User: The target is a DUF1027 domain-containing protein from Bacilli, possibly a single domain of it: MTEPANSAETLHTPAHRVVQLKEDLIQIDDVSYQVVTNHKDGFQADALGDSFVTLLSKYDYIVGDWGFDQLRLRGFYADGHRHANRDQYISTLADYLYEFCNFGCAYFVLAKVPMTPGQQLN

The starting design is an 89-residue minibinder: PPKRIVATVDIDGKRFDIDLTLDGDPIILELRFNGRPVPAPPPRGRRPRRRGEQELPDINPYTYSIPGLSEEERRRLYYAILRLIDRLA

How does it sit?

Reply: All structures and binding outcomes here are computed, not measured. The binder's second helix lays Leu82 and Ile85 against target Val53, while its Asp86 hydrogen-bonds to target His16 and Thr54. Binder Arg75, Tyr78 and Tyr79 meet target Gln70. The first helix covers target Phe68, Arg72 and Arg74, and binder loop residue Asp25 forms a salt bridge with target Lys58.

User: What happens with L56D and D86A in the binder?

Reply: The modelled interface deteriorates sharply, leaving no reliable placement. Binder Leu56 originally leans on target Arg74, and alanine cannot make Asp86's side-chain hydrogen bonds. Either edit could be responsible.

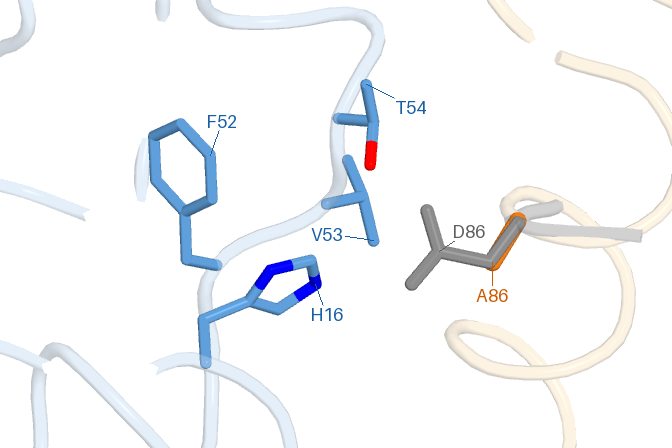
D86A near target His16 and Thr54, with the old side chain gray, the new one orange and target residues blue. Here and below, any dashes link polar atoms that lie close in one sampled model; the discussion ignores those that don't recur across predictions.

User: And L56A alone?

Reply: It is predicted to be neutral. Alanine gives up the contact with target Arg74, which therefore seems dispensable.

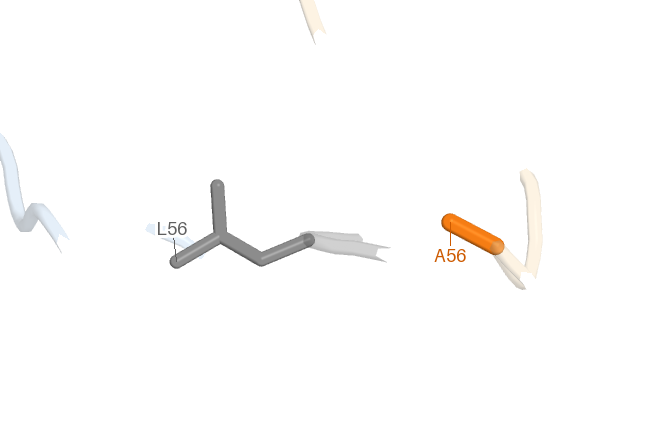
L56A, with no target residue close enough to draw.

User: What about L82T?

Reply: This is predicted to be severely damaging, and the mutant has no dependable pose. Binder Leu82 rests against target Ser51 and Val53, a patch that shorter, more polar threonine probably covers poorly.

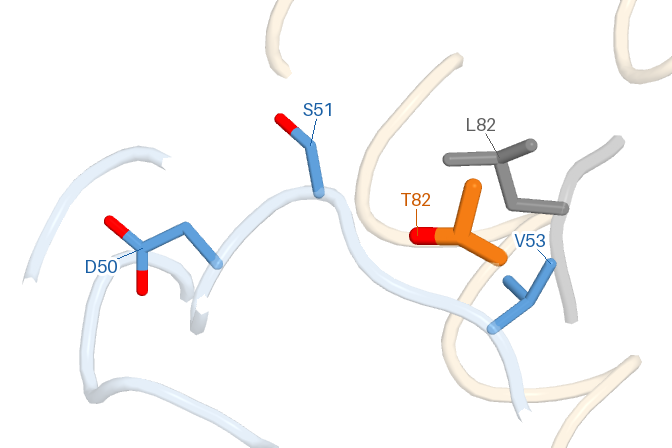
L82T beside target Asp50, Ser51 and Val53.

User: G45S, L56D and Y79A together?

Reply: They are predicted to weaken binding greatly, with no clear docking. Alanine removes the binder tyrosine that touches target Asp50 and hydrogen-bonds to Gln70. However, binder Leu56 also becomes charged, and Gly45, which grazes target Glu99, loses flexibility, so the cause is unresolved.

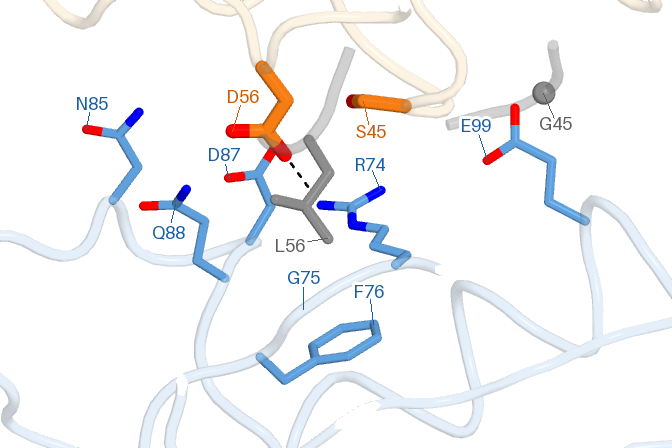
L56D and G45S with target Arg74, Asp87 and Glu99.

User: How does L82Y fare?

Reply: It is predicted to be strongly deleterious, leaving the placement uncertain. Tyrosine may be too bulky against target Ser51 and Val53. Taken with threonine, this suggests that the site needs both leucine's size and its nonpolar character.

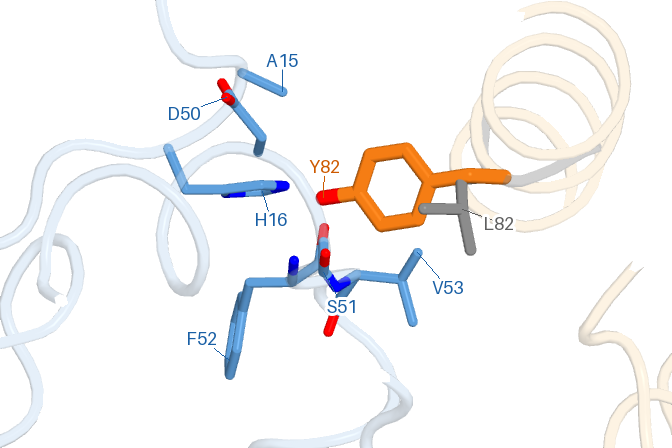
L82Y near target Ser51, Phe52 and Val53.

User: What do D25F and D86N do?

Reply: The modelled interface deteriorates, and the binder sits differently. Its Phe25 lies against target Arg74, giving up aspartate's salt bridge to Lys58 and hydrogen bonds to Tyr59 and Gln88. Binder Asn86 still reaches target Val53 and the Thr54 backbone, but loses the bonds to the His16 and Thr54 side chains. Either lost carboxylate could matter.

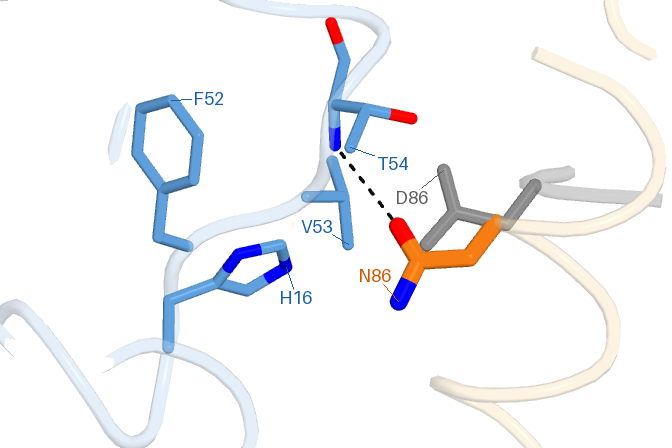
D86N with target His16, Val53 and Thr54.

User: And L56G with I85V?

Reply: The pair is predicted to be highly damaging, and no convincing pose emerges. Glycine may loosen the binder's first helix, while valine may fall short of target Val53 and Leu55, which isoleucine reaches.

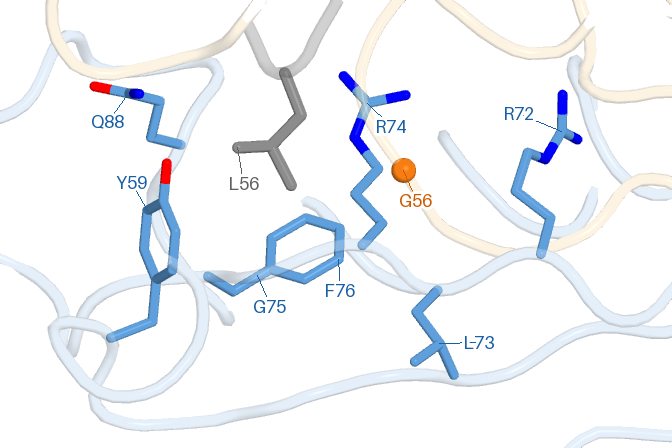
L56G near target Tyr59, Arg72 and Arg74.

User: What about Y62W?

Reply: It is predicted to weaken binding. Binder Tyr62 lies against target Phe68 and Gln70, whereas tryptophan, perhaps too large, finds no lasting partner. The binder shifts, losing its Arg75 bond to target Gln70 and its Ile85 contact with target Leu55.

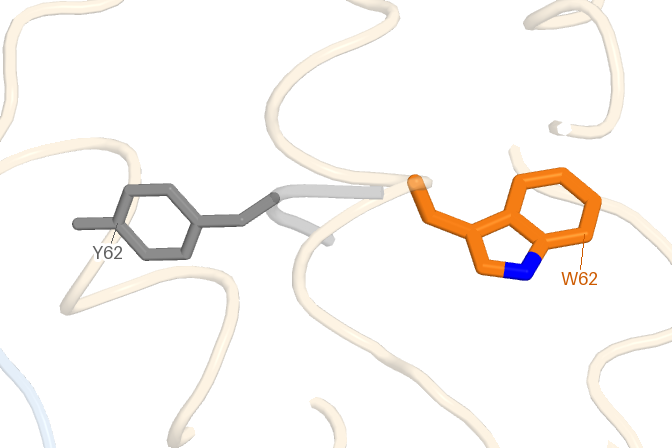
Y62W, with no target residue near enough to show.

User: E55N and L56E?

Reply: The modelled interface deteriorates badly, with no trustworthy pose. Binder Glu55 has no regular partner to lose, and Leu56 can become alanine at little cost, so lost contacts do not explain this. The starting design remains the best design so far.

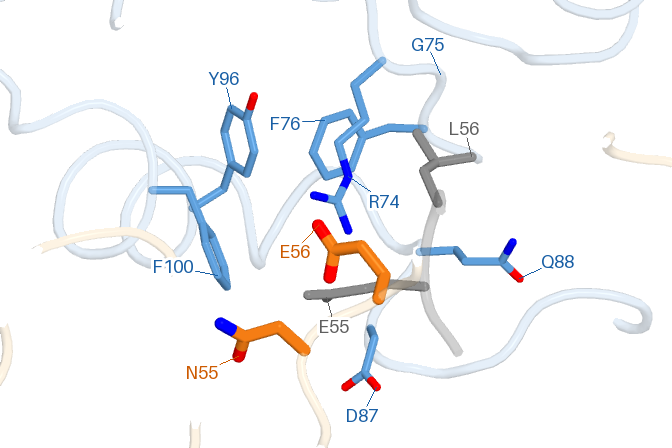
L56E and E55N near target Arg74, Asp87 and Gln88.

User: What does Y64H do?

Reply: The modelled interface improves. Tyrosine makes no consistent contact, but the smaller histidine settles against target Phe68. The binder shifts, bringing its Leu56 onto target Val53, Leu55 and Leu56, while its Gly24 and Asp25 lose their links to target Lys58, and Asp25 also releases target Tyr59. The added nonpolar contact plausibly outweighs those losses. Y64H is carried forward.

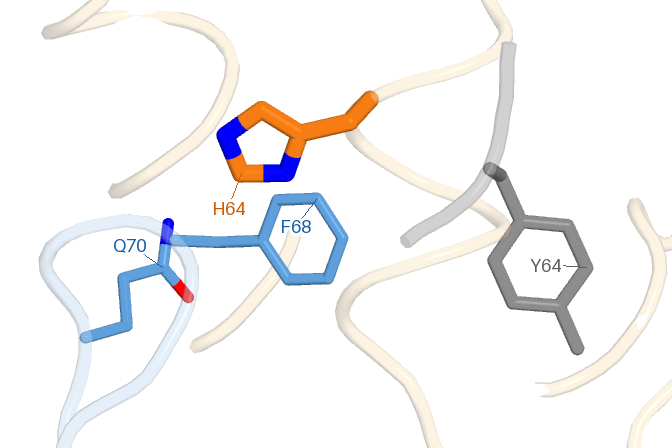
Y64H beside target Phe68 and Gln70.

User: And adding N60L and Y79L?

Reply: Together they are predicted to be advantageous. Binder Leu60 trades asparagine's hydrogen bond to the target Gly67 backbone for broader packing across Gly67, Phe68 and Gln70. Binder Leu79 touches target Asp50, as tyrosine does. The broader packing may explain the gain, though neither edit is isolated. Both join the best design so far.

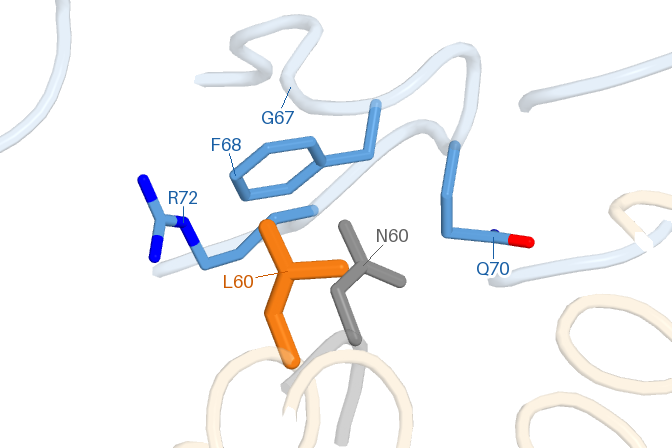
N60L with target Gly67, Phe68, Gln70 and Arg72.

User: How about H64V with R83H?

Reply: This mutant is predicted to be neutral and is not kept. Valine preserves the contact with target Phe68, while binder His83 loses arginine's contact with target Ala15 and its bonds to the Asp50 and Phe52 backbones. The pose moves, restoring the salt bridge to target Lys58 but breaking one to Arg72, so the changes may cancel.

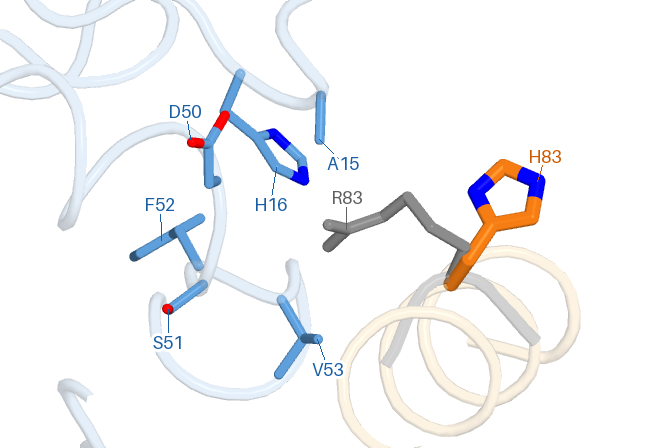
R83H near target Ala15, Asp50 and Phe52.

User: R44E, Q54L and E71L?

Reply: These are predicted to strengthen binding, and all are carried forward. Binder residue 44 leaves target Phe100 and only brushes Glu99, binder Leu54 loses a backbone bond to target Lys58, and binder Leu71 stays peripheral. Those contacts hardly explain the gain. It may come from a shift that lets binder Asp25 engage target Lys58 and Gln88, although binder Asp58 loses its salt bridge to target Arg72.

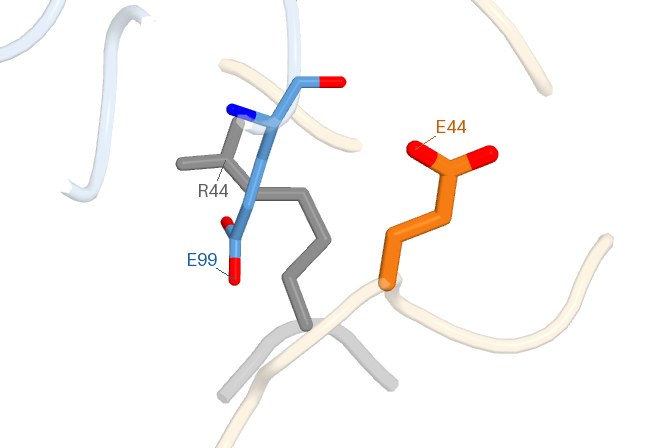
R44E beside target Glu99.

User: What about D12N and P61E?

Reply: They are predicted to be tolerated, without enough change to be kept. Binder residue 12 stays off the interface. Binder Glu61 meets target Phe68 and forms a salt bridge with Arg72, which proline only skims.

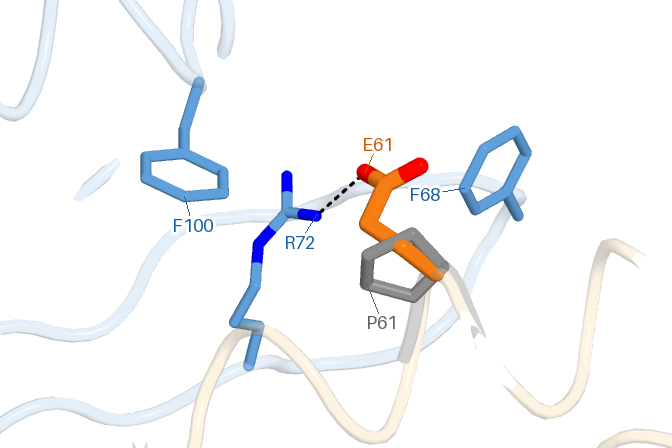
P61E with target Phe68, Arg72 and Phe100.

User: And F33L with E44R?

Reply: The modelled interface holds level, so neither is adopted. Binder strand residue 33 has no stable target contact either way. Binder Arg44 regains target Phe100, while Leu60 slips off target Gly67. The charge at position 44 seems to matter little.

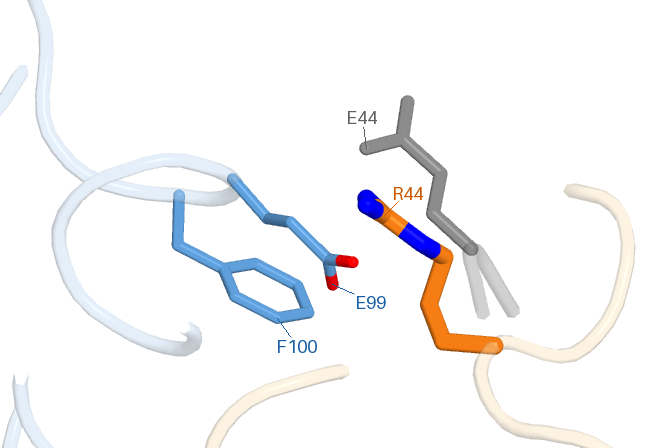
E44R near target Glu99 and Phe100.

User: E55N, P57Q and L71P?

Reply: The combination is predicted to be neutral and is left behind. Binder Asn55 loses both an attraction to target Arg74 and a repulsion from Asp87, which may balance. Binder Gln57 keeps proline's contacts with target Arg72, Arg74 and Tyr96, adding a backbone hydrogen bond to Arg72. Binder Pro71 loses only glancing contacts.

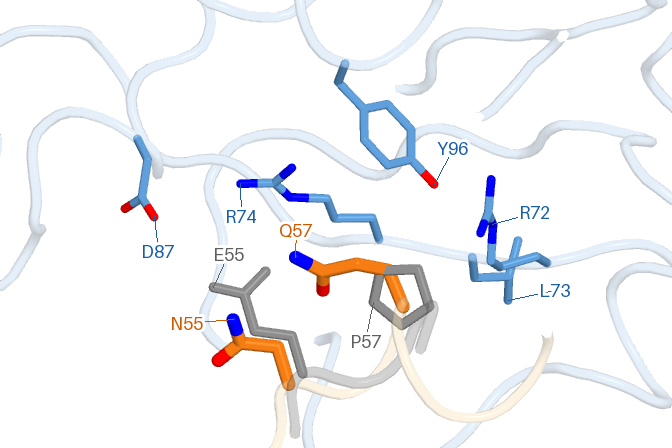
P57Q and E55N with target Arg72, Arg74, Asp87 and Tyr96.

User: What do R49Q, Y78Q and R83F give?

Reply: They are predicted to be deleterious. Binder Gln78 hydrogen-bonds to target Gln70 in place of tyrosine's packing, and binder Arg75 loses its own bond there. Neither Gln49 nor Phe83 of the binder holds the target, though Arg83 grazes target Ala15 beforehand. Disruption around target Gln70 is a plausible but unisolated cause.

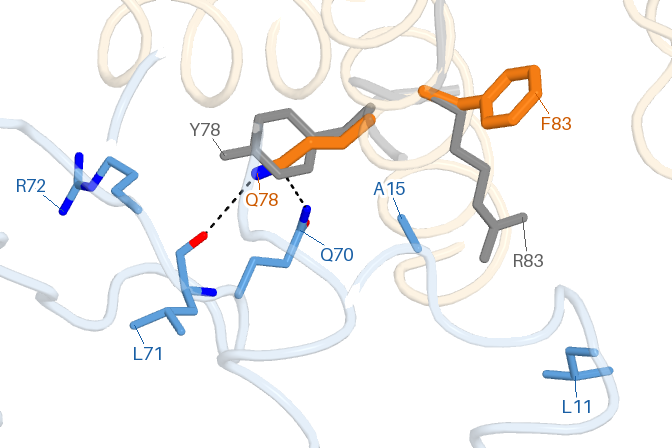
R83F and Y78Q with target Ala15 and Gln70.

User: And P61E alone?

Reply: It is predicted to be neutral and is not retained. Glutamate pairs with target Arg72 and touches Phe68 and Phe100, far more contact than proline makes. The cost of drawing a charge out of water may offset that.

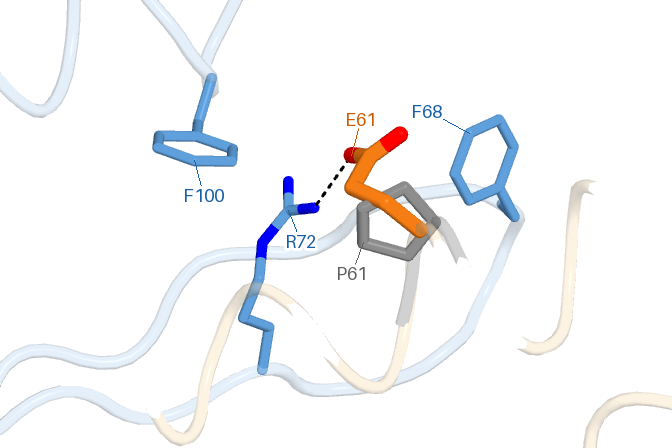
P61E beside target Phe68, Arg72 and Phe100.

User: Which design is best overall?

Reply: The one carrying R44E, Q54L, N60L, Y64H, E71L and Y79L, whose confidently modelled interface improves greatly on the start: PPKRIVATVDIDGKRFDIDLTLDGDPIILELRFNGRPVPAPPPEGRRPRRRGELELPDILPYTHSIPGLSLEERRRLYLAILRLIDRLA

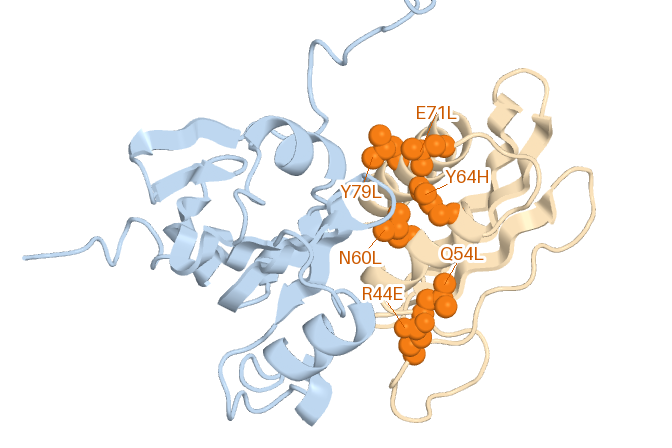
The final complex, with the target pale blue, the binder pale orange and changed side chains as orange spheres.

User: What does this target want from a binder?

Reply: The predictions favor aliphatic side chains over target Val53, supplied by binder Leu56, Leu82 and Ile85, with the clearest evidence for leucine at 82. At target Phe68 they favor binder Leu60 and a modestly sized residue at 64, histidine or possibly valine. Around these patches, they favor keeping binder Asp86 for target His16 and Thr54, binder Asp25 for target Lys58 and Gln88, and binder Arg75 and Tyr78 for target Gln70, although that evidence is indirect or comes from combined edits.

In the binder, they disfavor threonine or tyrosine at 82, tryptophan at 62 and, less certainly, acids or glycine at 56. An extra salt bridge from position 61 to target Arg72 brings no predicted gain.